The target is the lipid/polyisoprenoid-binding YceI-like domain-containing protein from Cardiobacterium.

Target sequence: MNIRTTLLAAAFVSGAAIAAPVKYDIDPTHFFVQIDVPHLGFSHIPGLFKEVSGSYVYDSDTGEIKDANVVVEMTSLDTGHGERDEHLQKYLNSAKFPEATFKSTGWKDGQLSGDLTFNGQTKSITVPVSKNGEGKDPWGGYRSGFETAFTLKPADYGANIEVAPEVAIKVSGEGIQAK

Starting minibinder sequence: MSEEERRERLARLLGLNSKQLTEARIAFVRALEADIRANGGRMPRMEAAVDLMRDAVREYKRRNGIPETEEDEDGPETREAYRESIEDILEQAQ

Here is the predicted structure of the unmutated complex.
Amino acid sequence: MNIRTTLLAAAFVSGAAIAAPVKYDIDPTHFFVQIDVPHLGFSHIPGLFKEVSGSYVYDSDTGEIKDANVVVEMTSLDTGHGERDEHLQKYLNSAKFPEATFKSTGWKDGQLSGDLTFNGQTKSITVPVSKNGEGKDPWGGYRSGFETAFTLKPADYGANIEVAPEVAIKVSGEGIQAK
Amino acid sequence: MSEEERRERLARLLGLNSKQLTEARIAFVRALEADIRANGGRMPRMEAAVDLMRDAVREYKRRNGIPETEEDEDGPETREAYRESIEDILEQAQ
């Protein structure tokens, strides 16, 4: 080892980045699971599941997301109208199955695969994930953000909601480095 | 009669299994949406909606190679079951 090689290696190391992979806990106040439900061709009804929890691992060296475990409280649905929320929860069968869960199984080329359990039925899905910002936040934590959008057919899970044969799902969320 | 019992009855009347009934009812909803759009945004009267459902079921069966039954001949029992089914579907949208 010569002195020139050591000095160059030290200079590059002094700019070294974070240790990967990193585990993140979902920030429930910054993790938005949104639905968009058609209404007979007159309009679309926006909805938000207000109670979401879970965790994931993100490897900033490879871009891989793994060990994602997301839990959605189905009874937390808010469409801005309480009687509609009760009607939707009936057809979503939320009283019997109050949680929907996603457990990742694989990652390839920006696509996250996993098992979605909804209405007591589990199906494998693959969704595109877009990486958002990452870094120290102003409150002493380290955050990593992601977004995804996909379409779900309730009938695939035995939920007979013929007026909403396809439901658009949009997720925009942040995790805070676990510890 | 519960909504589930009405579904099961309609499925038997039409000779459809549960999945096929759901698909046929979705076909009706799509036909209803198209009808509303074509008629200036107006909801059809119930008897016109029943005709739409009958036609949607017949078309669904034709496309999927499902044999027609005697009930597909638009009898009074079938039309009442369609009315009940449409009411249940529209309740989902409330």
């Amino acid at each position: 080892m010569n002195i020139r090689t050591t000095l160059l290696a030290a200079a590059f190391v002094s700019g070294a980045a974070i240790a990967a992979p990193v585990k993140y806990d979902i920030d429930p106040t910054h993790f938005f699971v949104q639905i968009d439900v058609p209404h007979l061709g007159f309009s679309h009804i926006p909805g938000l599941f207000k109670e979401v929890s879970g965790s994931y691992v993100y490897d900033s060296d490879t871009g891989e997301i793994k060990d994602a475990n997301v839990v959605v409280e189905m009874t937390s649905l808010d469409t801005g109208h309480g009687e509609r929320d009760e009607h939707l929860q009936k057809y979503l069968n939320s009283a019997k199955f109050p949680e929907a869960t996603f457990k990742s199984t694989g990652w390839k080329d920006g696509q996250l695969s996993g098992d979605l359990t909804f209405n007591g039925q589990t199906k494998s899905i693959t969704v595109p994930v877009s990486k958002n910002g990452e870094g120290k936040d102003p409150w002493g934590g380290y955050r990593s953000g992601f977004e995804t959008a996909f379409t779900l057919k309730p009938a695939d899970y035995g939920a007979n909601i013929e007026v909403a044969p396809e439901v658009a799902i949009k997720v925009s969320g942040e995790g805070i480095q676990a510890k | 009669m519960s909504e589930e019992e009405r579904r099961e009855r309609l499925a038997r009347l039409l000779g459809l299994n549960s999945k096929q009934l759901t698909e046929a009812r979705i076909a009706f909803v799509r036909a209803l949406e198209a009808d509303i759009r074509a008629n200036g945004g107006r909801m059809p009267r119930m008897e016109a909606a029943v005709d739409l459902m009958r036609d949607a079921v017949r078309e669904y069966k034709r496309r999927n190679g499902i044999p027609e039954t005697e009930e597909d001949e638009d009898g009074p029992e079938t039309r009442e079951a369609y009315r009940e089914s449409i009411e249940d579907i529209l309740e989902q949208a409330q």

Every structure and every effect on binding described here is predicted by computation, and none is measured.

The first design changes binder Ile26 to Arg, in helix 2, and is predicted to bind more weakly than the start. Ile26 rests against target Glu162 and Pro165, whereas the arginine variant cannot be placed reliably on the target. A long, charged side chain may suit the proline ring poorly, despite the acid beside it. The start remains the running best.

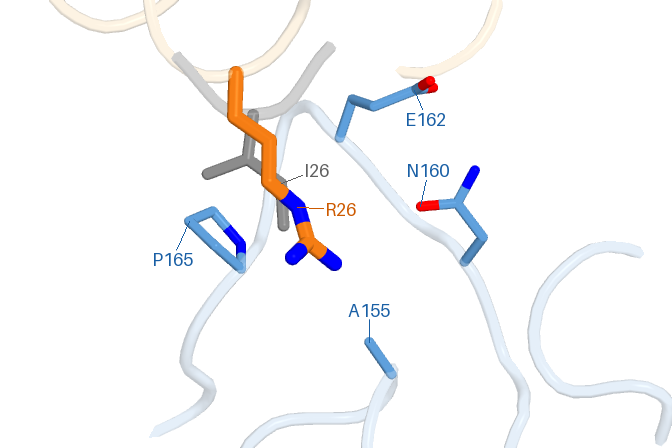
Ile26 to Arg near target Glu162 and Pro165, with the old side chain in gray, the new one in orange and target residues in blue. The close-ups each come from a single predicted structure, whose polar contacts are dashed; the discussion ignores those that don't recur across predictions.

Changing Met43 to Pro, in a binder loop, leaves predicted affinity about the same. The methionine only grazes target Leu40, and the proline makes no lasting contact, which suggests that this position contributes little. Binder Thr22 also stops packing against target Glu162. The substitution is not kept.

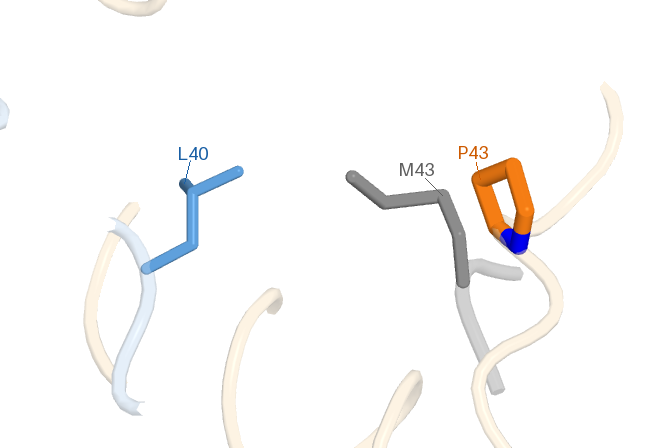
Met43 to Pro, shown with target Leu40.

With Thr22 to Tyr, in helix 2, the design is expected to be a stronger binder. Threonine hydrogen-bonds to target Asn160 and packs against Asn160 and Glu162. Tyrosine gives up that bond but keeps the packing and extends it to target Ala155. The broader surface of the ring probably outweighs both the lost bond and the contacts with Asn160 that binder Arg7 and Gln92 shed. This design becomes the running best.

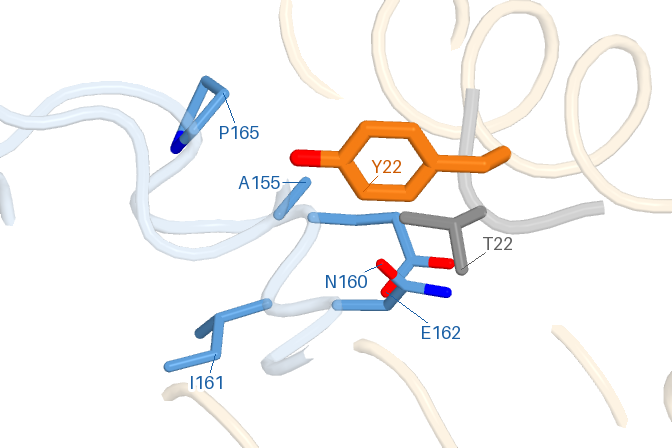
Thr22 to Tyr among target Ala155, Asn160 and Glu162.

Combining Tyr22 to Trp with Glu91 to Leu, in helix 4, gives a design that scores far below the running best. Beforehand, Tyr22 covers target Ala155, Asn160 and Glu162, while Glu91 lies against target His87 and hydrogen-bonds to it through the backbone. The variant has no dependable binding arrangement. The indole may be too bulky, or leucine may suit its polar surroundings poorly, but the two effects cannot be separated.

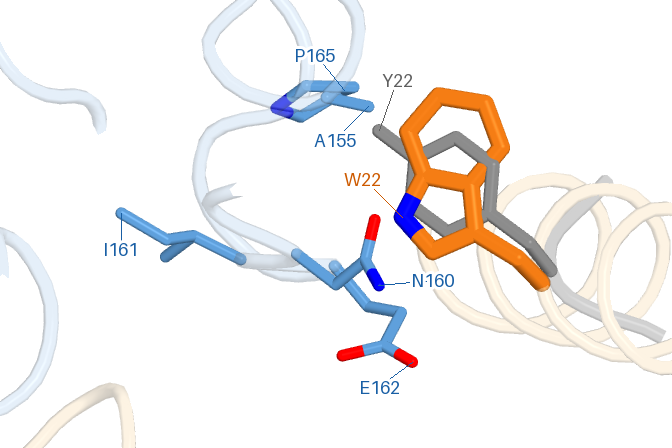
Tyr22 to Trp, with target Ala155, Asn160 and Glu162.

Predicted affinity is lower when Arg7 to Met, in helix 1, accompanies Ile89 to Leu, in helix 4. Arg7 forms a salt bridge with target Glu162 and a hydrogen bond to the backbone of Asn160, and the uncharged methionine retains only a faint touch on Glu162. Leu89 packs against target Glu162 and Val163, where isoleucine only brushes Val163. The added packing seems not to make up for the lost polar contacts, and neither substitution is retained.

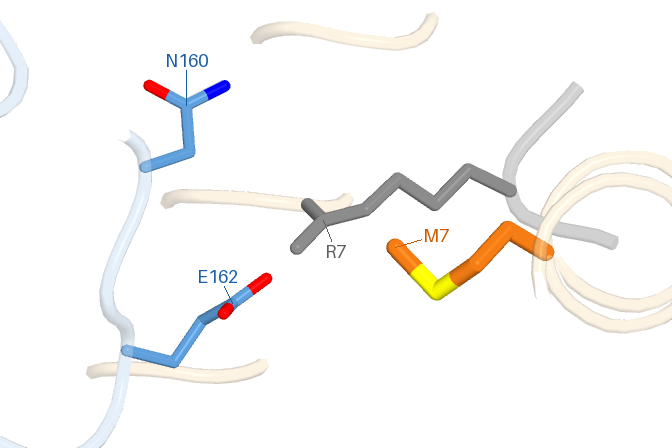
Arg7 to Met beside target Asn160 and Glu162.

A design carrying Arg7 to His and Tyr22 to His is inferior to the running best by the score. His22 reaches the same target residues as tyrosine and adds a hydrogen bond to Glu162. His7, shorter than arginine and usually neutral, loses the salt bridge to target Glu162 and the bond to the Asn160 backbone. That loss is a plausible cause, although the smaller ring at position 22 may also matter.

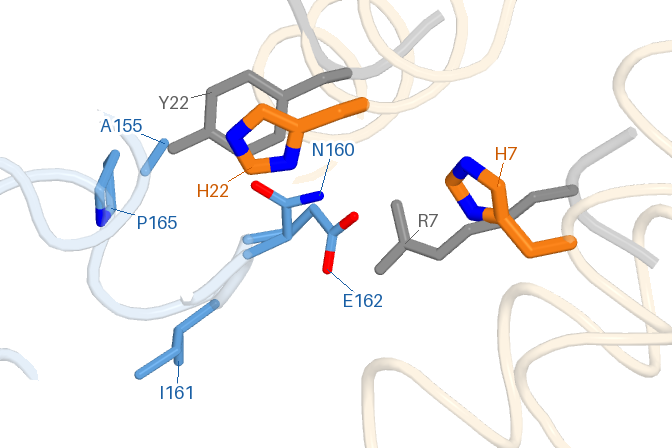
Tyr22 to His and Arg7 to His near target Ala155, Asn160 and Glu162.

Pairing Ile26 to Val with Ala93 to Leu, in the loop after helix 4, yields a design predicted to bind far more tightly. Val26 preserves the contacts with target Glu162 and Pro165. Ala93 touches target Leu40 and makes a backbone hydrogen bond to His39, whereas Leu93 nestles among target His39, Ile45, Arg84, Leu88 and Val163 and bonds through its backbone to Arg84. Leucine appears to fill a largely nonpolar pocket that alanine is too small to occupy, though this pair alone cannot assign the credit. Elsewhere, binder Glu3 gains packing and a hydrogen bond with target Tyr91, and binder Glu91 comes close to the like charge of target Glu83. Both substitutions join Tyr22 in the running best.

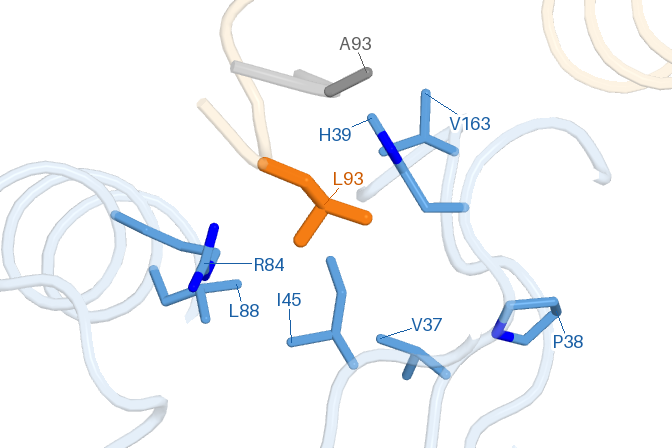
Ala93 to Leu among target His39, Ile45, Arg84, Leu88 and Val163.

Reverting Tyr22 to Thr and Leu93 to Ala together makes predicted affinity much lower. Thr22 offers only a hydrogen bond to target Asn160 in place of the ring's packing. Ala93 touches target Leu40 and Val163 and bonds to His39, but no longer reaches Ile45, Arg84 or Leu88. Removing side-chain surface at two sites probably explains the drop, which occurs even with Val26 in place.

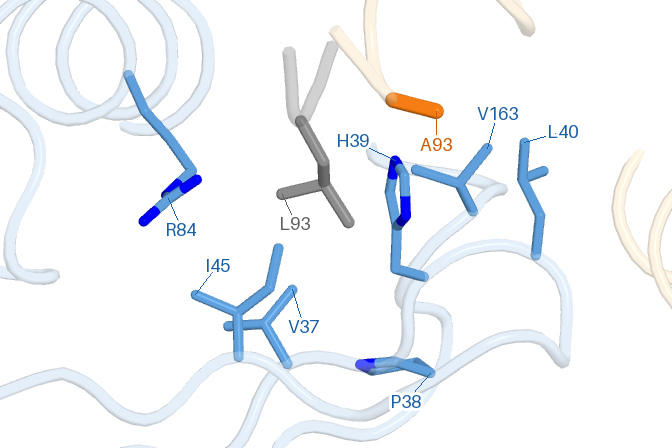
Leu93 to Ala, with target His39, Leu40, Ile45, Arg84 and Val163.

Introducing Arg25 to Trp in helix 2 and Gln92 to Trp in helix 4 gives what is expected to be a far weaker binder. Arg25 forms a salt bridge with target Glu162. Gln92 fits against target Tyr91, Ile161 and Val163, and hydrogen-bonds to Glu162 and to the backbone of Glu162 and Val163. With the two tryptophans, no convincing complex emerges. Their large, neutral rings presumably cannot reproduce this polar network, but either could be responsible.

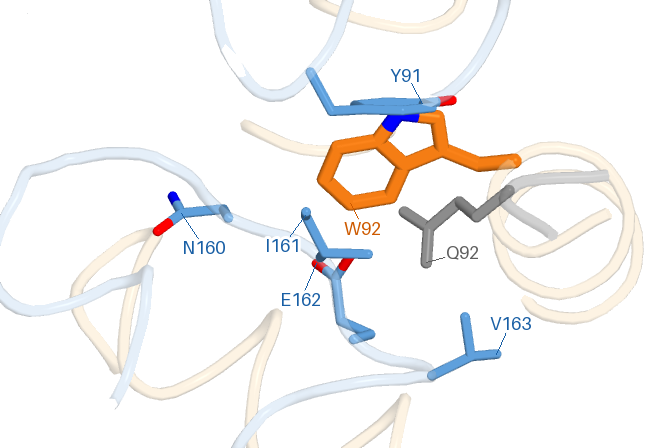
Gln92 to Trp, with the variant laid onto the earlier design's pose near target Tyr91, Ile161, Glu162 and Val163.

The design with Glu3 to Asp, in helix 1, and Leu90 to Phe, in helix 4, scores far below the running best. Glu3 makes a salt bridge to target Lys90 and engages Tyr91, while Leu90 leans on target Leu40. Neither replacement holds a stable contact. Aspartate keeps the charge but may lack the reach, and the rigid phenyl ring may not fit where leucine does. Binder Asp88 also ends up near target Glu162, a potentially repulsive pairing.

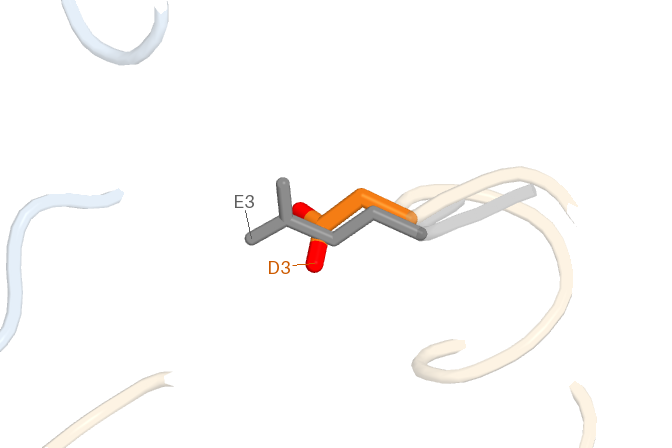
Glu3 to Asp, with the old binder laid onto the new pose and no target residue close enough to draw.

When Tyr22 to Thr is made alongside Leu52 to Ile, in helix 3, the design is predicted to bind much more weakly. Position 52 has no persistent contact with the target in either form. Thr22 still touches target Ala155 and Glu162, but meets Asn160 through a hydrogen bond instead of packing. Loss of the ring is the likelier cause, given the earlier single substitution at this site, though Ile52 could affect the binder's own fold.

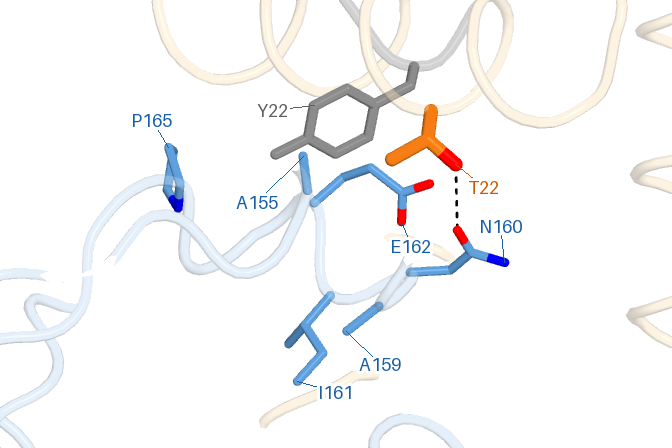
Tyr22 to Thr near target Ala155, Asn160 and Glu162.

Substituting Tyr22 to Met and Ile89 to Phe produces a design that is far inferior by the score. Met22 keeps the tyrosine's partners and adds target Gly158, and Phe89 turns a marginal contact with target Val163 into packing. Binder Leu93, however, loses both its packing and its backbone hydrogen bond with target Arg84. A flexible chain may be a poor stand-in for the ring, or the bulk of Phe89 may displace the binder's tail.

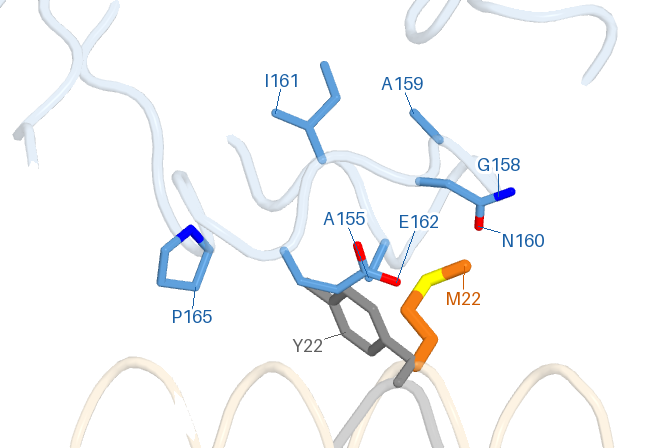
Tyr22 to Met among target Ala155, Gly158, Asn160 and Glu162.

For Tyr22 to Gln together with Leu93 to Phe, predicted affinity is much lower. Gln22 contacts the same target residues as tyrosine, so the contacts reveal little about its effect. Phe93 loses target Ile45, Arg84 and Leu88 and sits much as alanine does, against Leu40 and Val163 with a backbone hydrogen bond to His39. The pocket seems to select for shape as well as nonpolar character, admitting branched leucine more readily than a flat ring.

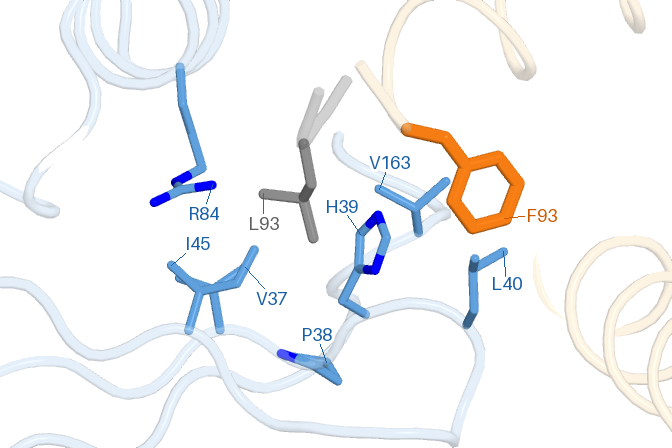
Leu93 to Phe, with target His39, Leu40, Ile45, Arg84 and Val163.

The single substitution Asp88 to Ser, in helix 4, scores below the running best. Both side chains only skim target Tyr91, so the direct contacts do not explain the result. Binder Glu3 loses its hydrogen bond to that tyrosine, which may point to an indirect effect, although binder Arg7 regains a bond to the backbone of target Asn160. Asp88 stays.

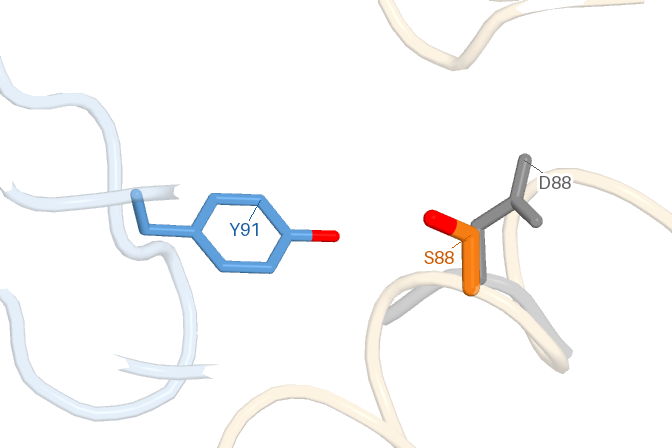
Asp88 to Ser beside target Tyr91.

With Glu3 to Asn and Arg25 to Phe, the design is expected to be a much weaker binder. Asn3 scarcely reaches target Lys90 and loses the contacts with Tyr91. Phe25 still lies against target Glu162 but cannot pair with its charge. Each substitution thus removes a salt bridge, and new contacts from binder Arg37 to target Leu40 and Phe42 apparently do not compensate.

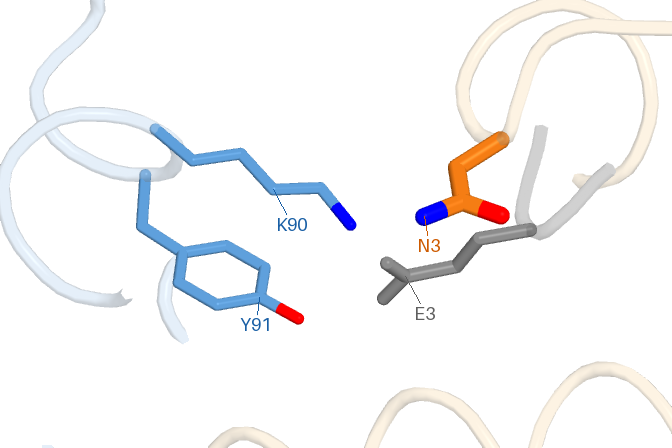
Glu3 to Asn near target Lys90 and Tyr91.

Changing Ile89 to Met gives a design that scores level with the running best. Methionine packs against target Glu162, whereas isoleucine makes only glancing contact with Glu162 and Val163. Extra packing from this position seems to be worth little, and Ile89 is retained.

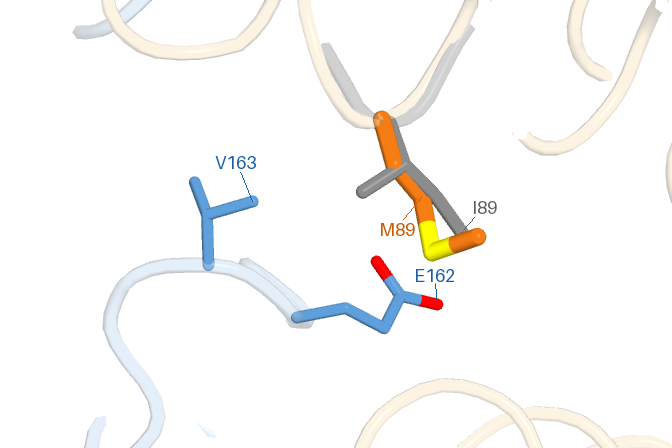
Ile89 to Met, with target Glu162 and Val163.

Made alone, Leu93 to Ala gives a design predicted to bind more weakly. Alanine returns to target Leu40 and the backbone hydrogen bond with His39, giving up the pocket and the bond to Arg84. Binder Glu3 again loses its hold on target Tyr91. Because Tyr22 and Val26 are unchanged, this comparison isolates a contribution from Leu93, most likely through filling the pocket.

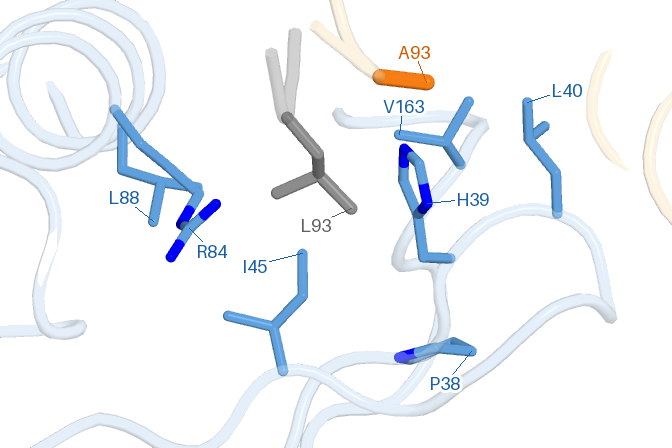
Leu93 to Ala among target His39, Leu40, Ile45, Arg84, Leu88 and Val163.

The best design overall carries Thr22 to Tyr, Ile26 to Val and Ala93 to Leu. It is predicted to bind far more tightly than the start, and its interface is modelled with confidence.

Final minibinder sequence: MSEEERRERLARLLGLNSKQLYEARVAFVRALEADIRANGGRMPRMEAAVDLMRDAVREYKRRNGIPETEEDEDGPETREAYRESIEDILEQLQ

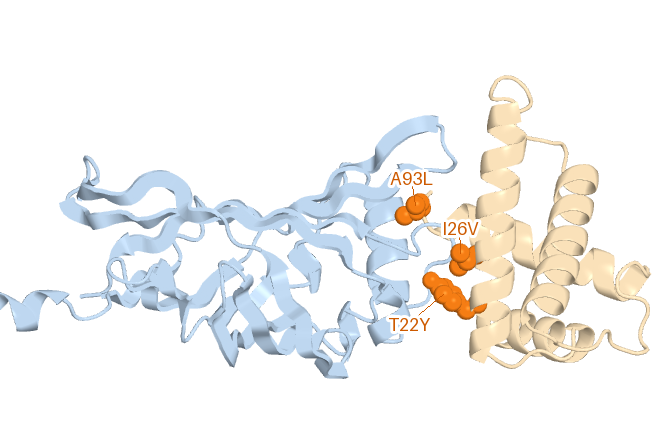
The whole final complex, with the target in pale blue, the binder in pale orange and the side chains that differ from the start as orange spheres.

Against this target, the predictions favor two well-fitted packing residues on the binder: leucine at position 93, for the pocket lined by target His39, Ile45, Arg84, Leu88 and Val163, and tyrosine at position 22, across target Ala155, Asn160 and Glu162. Each is supported by a single substitution. They also favor keeping the surrounding polar network, although that evidence comes from paired substitutions. Binder Arg7 and Arg25 supply positive charge to target Glu162, binder Glu3 reaches target Lys90 and Tyr91, and binder Gln92 hydrogen-bonds to the target backbone. Aliphatic side chains suit binder position 26, against target Pro165, and position 90, against target Leu40.

The predictions disfavor arginine at binder position 26, serine in place of Asp88 and alanine at position 93. They also disfavor designs that shorten or neutralize the salt-bridging residues, replace Tyr22, or put aromatic rings at positions 90, 92 or 93. The substitutions tried at positions 43 and 89 bring no predicted gain.